The binder covered a largely helical, arginine-rich surface of a MarR family winged helix-turn-helix transcriptional regulator from Nocardioides. A small hydrophobic patch lay at one end of this surface, and an aspartate and accessible backbone groups lay toward the other. All structures and binding changes described here came from computational modelling, and none was measured.

Target sequence: MPADARLAALSSELVINAGRLVRSLRQRRRLSAGFRVLSTLDQFGPLGVTRLAEIDQCSQPTMSGLVSGLVDRGLVVKAPHPDDARASVVSLTDAGREELRATRAANADVVAHLVAASGHTADDVAIAVAVLRDLLDQQDAEHAATPGTPLQPVTAGTPAPTQEGPR

Starting 68-residue minibinder: MTKEEREKEYEERMELLDAFGEKHKSDLPARLVLNKLDRQAQNLYEANPEAFGKWFDKNFAKAEKRFA

Backbone model:
Amino acid sequence: MPADARLAALSSELVINAGRLVRSLRQRRRLSAGFRVLSTLDQFGPLGVTRLAEIDQCSQPTMSGLVSGLVDRGLVVKAPHPDDARASVVSLTDAGREELRATRAANADVVAHLVAASGHTADDVAIAVAVLRDLLDQQDAEHAATPGTPLQPVTAGTPAPTQEGPR
Amino acid sequence: MTKEEREKEYEERMELLDAFGEKHKSDLPARLVLNKLDRQAQNLYEANPEAFGKWFDKNFAKAEKRFA
């Protein structure tokens, strides 16, 4: 198989297999919508509901409902924005940080078991981690160079992204 | 509807997504739609379970028609 065709086939398999792994973790309730909100807050610090909704690609009413559930569980709080008292931001609590840590540890245990059971080593995983990190860094660099313009598939025959989803 | 009844409804619909995924396990465009539906379904159910059922049935039917 020519090198360009092989790369295209492997790239397709990477996306499919990554999605299958993520869905498996969702089915085990280890990647809840609430967990993703906590993870986003850990990565970026306090954020308003509008920005959280943009990052998670859902409607503001949906994100407001997710945040309200997390507030009720004591995992986040709403507070006035430090630079604008009229705005509010969502922040992790100590309980939210612990929930995130515990869930990340449980996810890591599941994946590490699967790695060992499949006959792979930590060195194998390190390569996969490095590749995924580099792809995400490149994607972020391209978005920074053209703010406000989503990356689009460039290949013929690729279906248009769905317009349907939670508001 | 009780919390238990909503949870059963959610689980049954996730089984439909599982079946769709198995039917299209090597079809990248279908897998991308599945991944998006799965995330959106989970977000909506966790935010507003009362709205989930009608939203899911409409959007899953569209996906099935697209990849029929």

The binder's second helix supplied most of the starting interface, from L28 on the hydrophobic patch, through D38 beside target R23 and R26, to A47 against target T62, G65 and L66. On the first helix, E7 and E11 formed salt bridges with target R29, and D18 with target R23. Each design was made from, and compared with, the best one so far, termed the working design.

## Design 1

Applied to the starting binder, R31I+A47H+K62A was predicted to be strongly detrimental to binding. R31 had lain against target I16 and R20, while K62 had no steady partner. The variant could not be placed reliably. Histidine may have crowded the site that held A47, although its effect was not isolated.

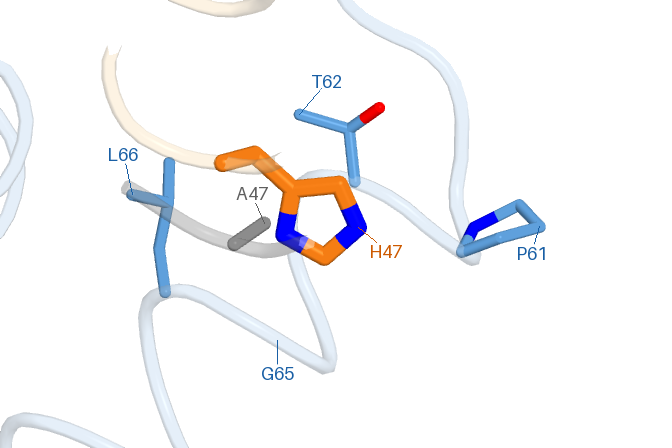
A47H beside target P61, T62, G65 and L66, with the old side chain gray, the new one orange and target residues blue. The close-ups each come from a single predicted structure, whose polar contacts are dashed; a bond that most other predictions lack is treated as absent in the text.

## Design 2

As a result of E46P, predicted affinity was lost. E46 had hydrogen-bonded to the backbone of target A33 and G34, and no dependable binding mode emerged without it. Proline lacks the carboxylate for those bonds and may also have distorted the second helix.

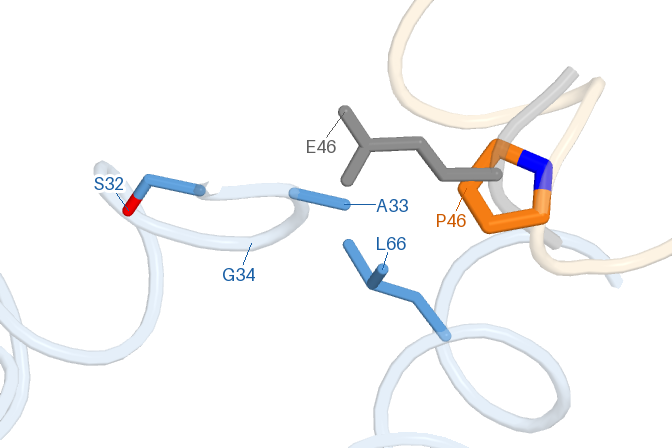
E46P near target S32, A33, G34 and L66.

## Design 3

Checked in silico, E7Y+N35L+R39N looked like a large downgrade. It removed the charge paired with target R29, replaced an asparagine that grazed target G19, and shortened the side chain bonded to target D56 and Q57. The resulting complex was too uncertain to show which change mattered.

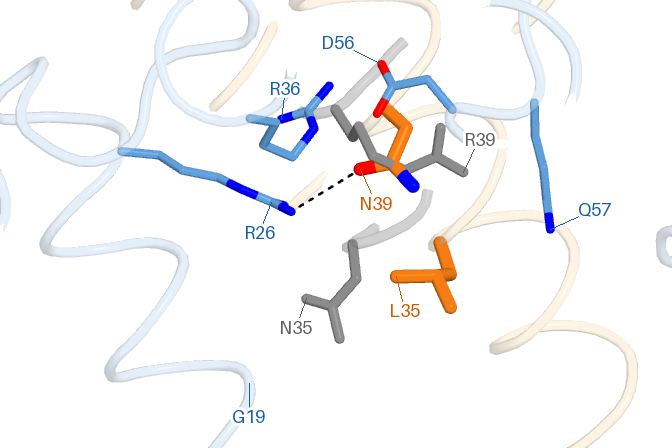
R39N and N35L with target G19, R26, R36, D56 and Q57.

## Design 4

The prediction for N35H+R66H was a major setback. N35 had only brushed target G19, and R66, on the binder's third helix, had made no consistent contact. The variant had no well-defined placement, and the contacts did not explain the loss.

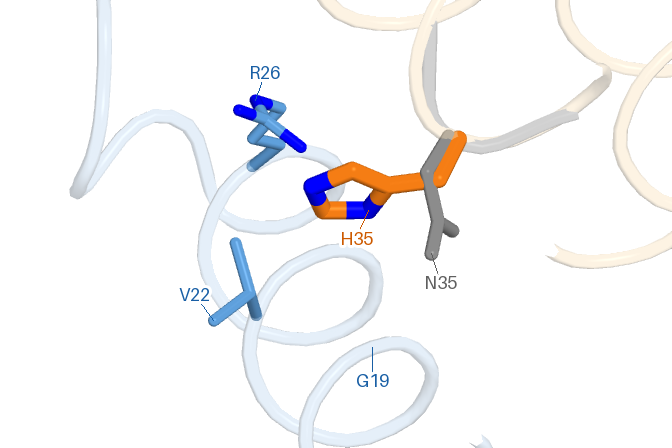
N35H laid onto the working design's pose, near target G19, V22 and R26.

## Design 5

D18L+D38Q+A47G was predicted to be detrimental to binding. Both aspartates had formed salt bridges with target R23, and D38 also with target R26, while glycine removed the methyl group facing target L66. The new contacts were uncertain. Losing two negative charges against a basic surface was a plausible cause, but the three effects could not be separated.

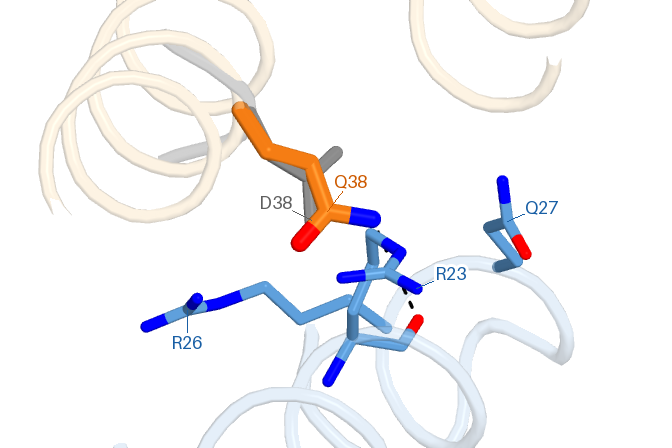
D38Q beside target R23, R26 and Q27.

## Design 6

With L28K+D38I+A47I, much of the predicted affinity was lost, and no reliable complex was obtained. Each substitution offered a possible reason: lysine brought charge to the patch at target S12, V15 and I16, I38 could not form salt bridges, and I47 added branched bulk where alanine already met the target.

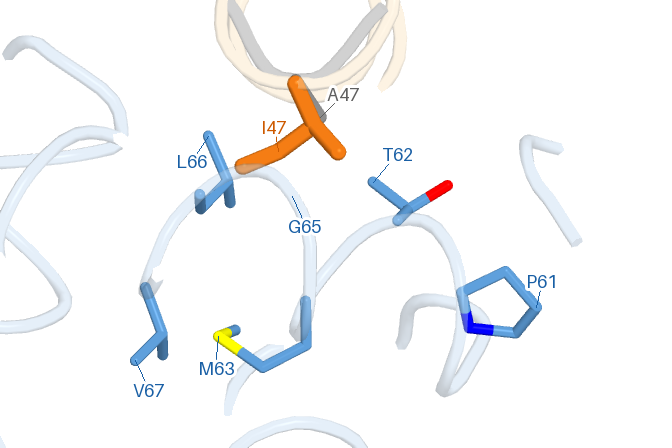
A47I laid onto the working design's pose, near target T62, G65 and L66.

## Design 7

In silico, D18E+A47Y appeared to be a severe downgrade, leaving the binder's position unresolved. Glutamate kept the charge facing target R23, though on a longer side chain, whereas tyrosine replaced a methyl group with a large ring. Crowding near target T62 and L66 therefore seemed the likelier cause.

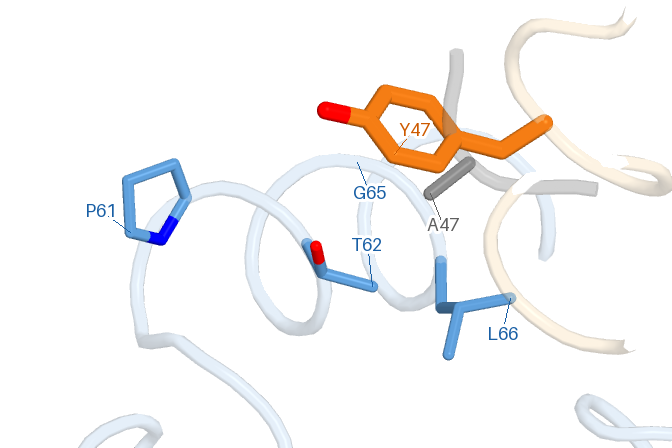
A47Y with target P61, T62, G65 and L66.

## Design 8

The computed outcome for R39Q+N43Y was an improvement, and this became the working design. Q39 kept the hydrogen bond to the backbone of target D56 and, despite losing contact with target R36 and Q57, no longer held a positive charge near target R26. N43 had bonded to target R36 and D56 and touched L66. Y43 retained the D56 bond and spread across target A33, R36, D56, C58 and L66.

Elsewhere, L17 met target R23 and E46 met target S32, while Q42 lost its bond to target R36. Reduced repulsion, broader packing or both could have produced the gain.

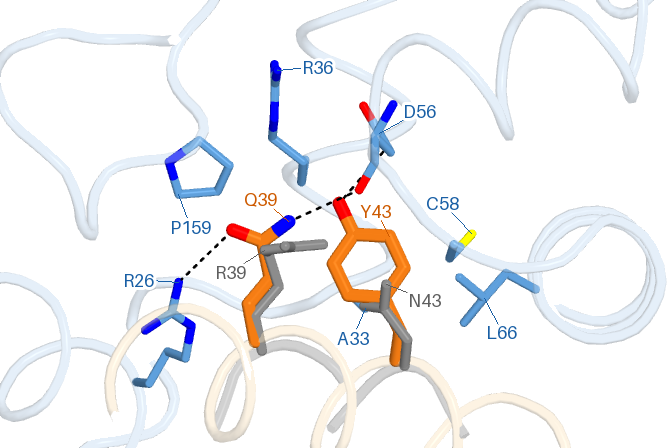
N43Y and R39Q among target R26, A33, R36, D56, C58 and L66.

## Design 9

Applied to the new working design, Q39D+Y43D+G53Q was predicted to be highly detrimental. Q39 and Y43 had both hydrogen-bonded to target D56, whereas G53 had no stable contact. No trustworthy arrangement was found, but two new carboxylates beside the target's aspartate would probably have been repelled.

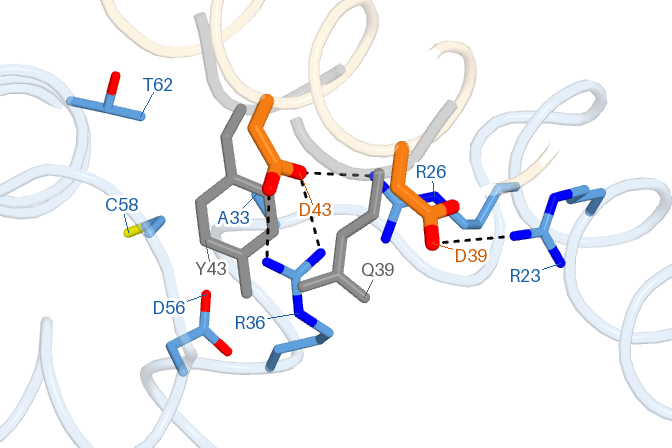
Y43D and Q39D near target R26, R36, D56 and C58.

## Design 10

As a result of A47G, predicted affinity was gained, and the substitution was carried forward. Where alanine had pressed against target T62, G65 and L66, glycine only skimmed these residues and P61. The binder shifted, with E46 gaining a bond to the backbone of target G34 and Q39 losing its bond to target D56. Removing the methyl group may have let the helix settle more favorably. The result also suggested that the aspartate substitutions had caused the loss in design 5.

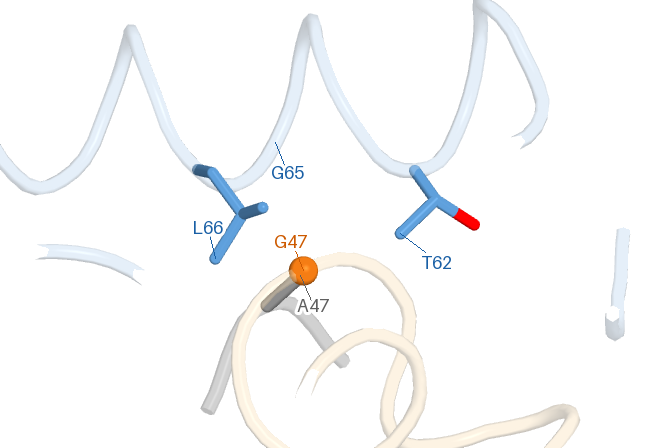
A47G facing target T62, G65 and L66.

## Design 11

Checked computationally, K25R+L44T made little difference and was not retained. The binder shifted, but loop residue 25 still only grazed target I16. Residue 44 kept a faint contact with target T62 and lost one with target R167, consistent with a peripheral role.

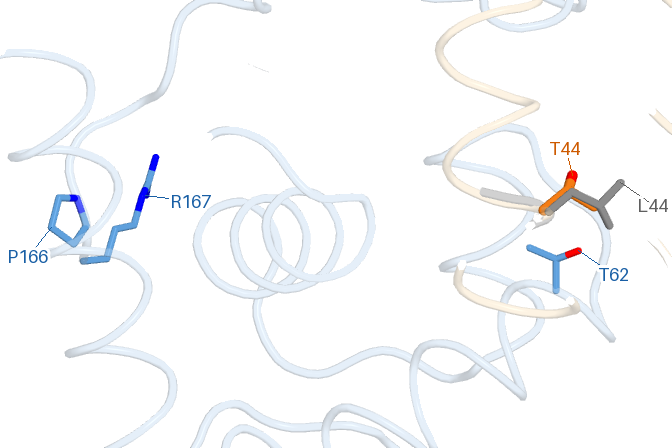
L44T near target T62, P166 and R167.

## Design 12

The prediction for D38Y was a setback. Tyrosine still lay against target R23 and hydrogen-bonded to it, but the salt bridges to target R23 and R26 disappeared, as did the bond from the M14 backbone to target R23. This single substitution suggested that negative charge suited the arginine pair better than a neutral ring.

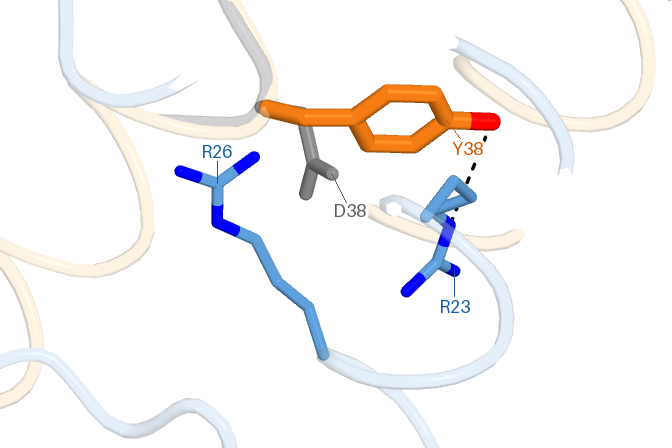
D38Y beside target R23 and R26.

## Design 13

Y43W+E46H was predicted to be very harmful to binding, and the new interface could not be defined. Tryptophan is larger than tyrosine and lacks its hydroxyl, so it may have fitted poorly beside target D56. Histidine may also have failed to reproduce the bonds from E46 to the backbone of target A33 and G34.

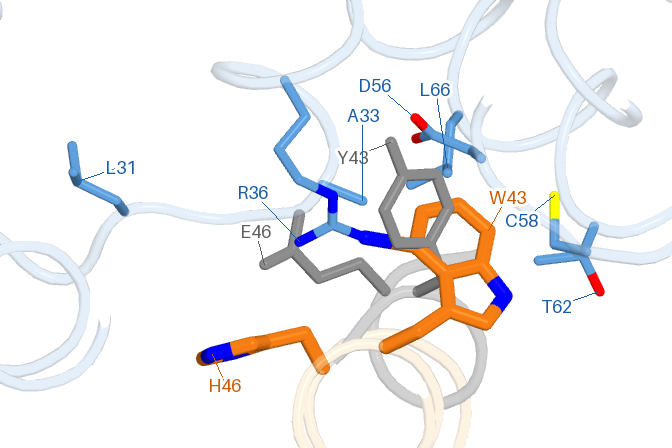
Y43W and E46H with target L31, A33, R36, D56 and L66.

## Design 14

With Y43W+G47T, modelled affinity fell sharply, and no convincing bound arrangement remained. Y43 and G47 had sat one helical turn apart, both near target L66. Enlarging both side chains probably overfilled this region, though neither was tested alone.

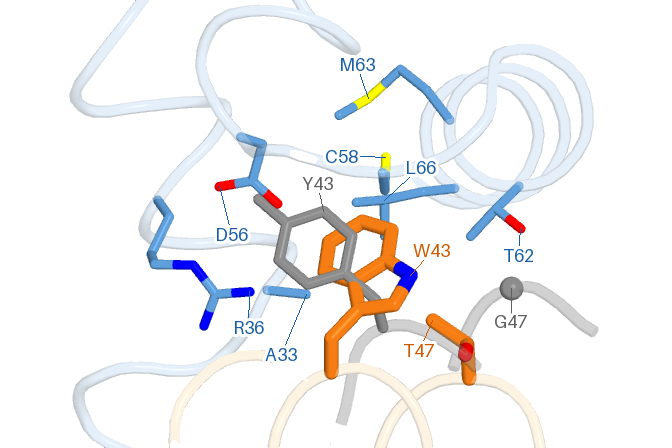
Y43W and G47T among target R36, D56, T62 and L66.

## Design 15

In silico, M14L looked neutral, and the working design was unchanged. Methionine and leucine both hydrogen-bonded to target R23 through the binder's backbone, which probably explained why exchanging the side chain mattered little.

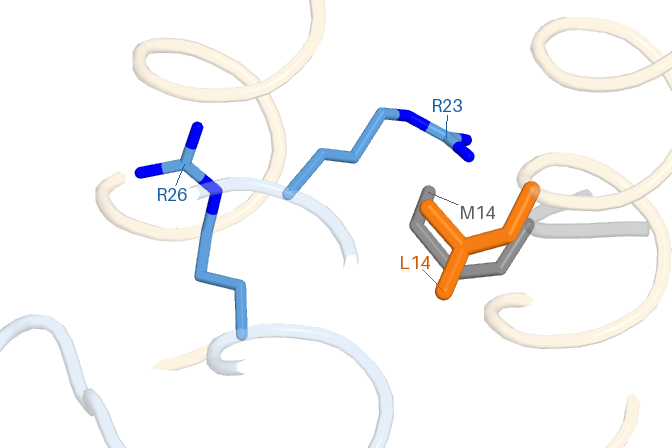
M14L near target R23 and R26.

## Design 16

The computed outcome for L28T+Q40W+G47S was a large setback, with the binding mode left uncertain. Threonine offered less hydrophobic surface to target V15 and I16, tryptophan added bulk where Q40 had scarcely reached target E164, and serine restored a side chain near target T62. Any of these could have contributed.

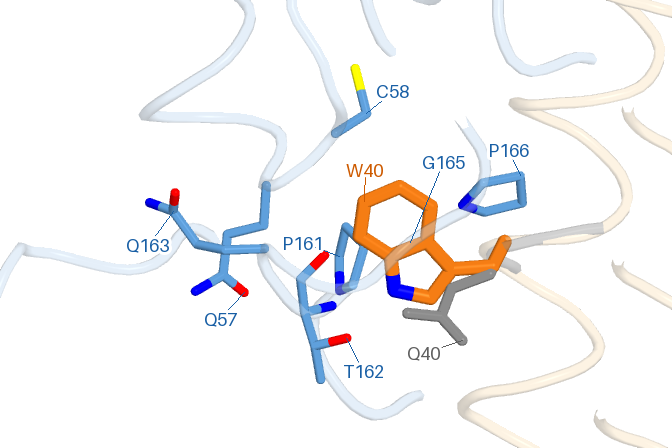
Q40W laid onto the working design's pose, near target Q57, C58, P161 and Q163.

## Design 17

Applied to the working design, K25R+S26T+Y43S was predicted to be beneficial for binding, and all three substitutions were kept. S43 gave up tyrosine's broad packing but hydrogen-bonded to both R36 and D56 of the target. In the binder's loop, residue 26 still only brushed target I16, while residue 25 exchanged a similar faint contact for proximity to the like-charged target R20.

The binder shifted, bringing D38 against target R26 and restoring the bond from Q39 to the backbone of target D56. The smaller serine may have permitted this fit, but its effect was not separated from those of the loop substitutions.

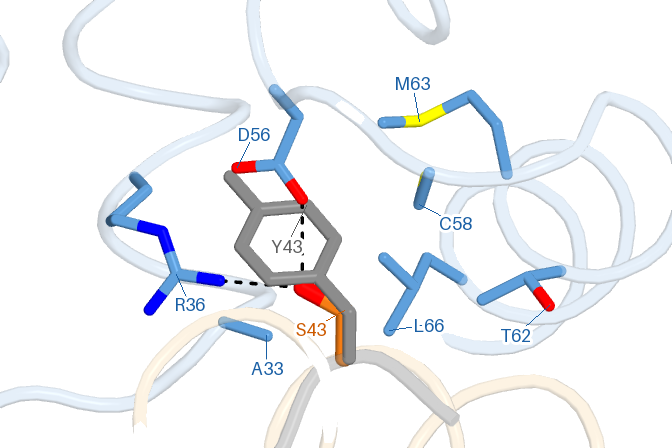
Y43S among target A33, R36, D56, C58 and L66.

## The final design and the target's preferences

Design 17 was the best overall. It carried K25R+S26T+R39Q+N43S+A47G relative to the start, was predicted to bind far better, and had a confidently modelled interface.

Final sequence: MTKEEREKEYEERMELLDAFGEKHRTDLPARLVLNKLDQQAQSLYEGNPEAFGKWFDKNFAKAEKRFA

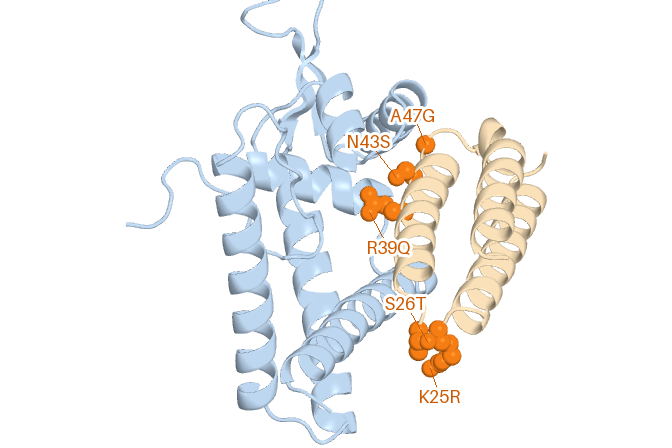
The final complex, with the target pale blue, the binder pale orange and side chains that differ from the start as orange spheres.

The predictions favored a binder whose second helix carried most of the interface. Acidic residues at binder positions 7, 18 and 38 matched target R29, R23 and R26, with the clearest evidence for D38. Hydrophobic L28 covered target V15 and I16, although it was never varied alone. Q42 bonded to target R26, R36 and the L31 backbone, and E46 to the backbone of target A33 and G34.

Around target D56, the predictions favored neutral hydrogen-bonding side chains: glutamine at binder position 39, and serine or tyrosine at 43. At position 47 they favored glycine, and every design with a residue larger than alanine there fared far worse, though always alongside other substitutions. They argued against removing the charge at 38 or placing proline at 46 and, from combined substitutions only, against polar residues at 28, acids at 39 and 43, and tryptophan at 43.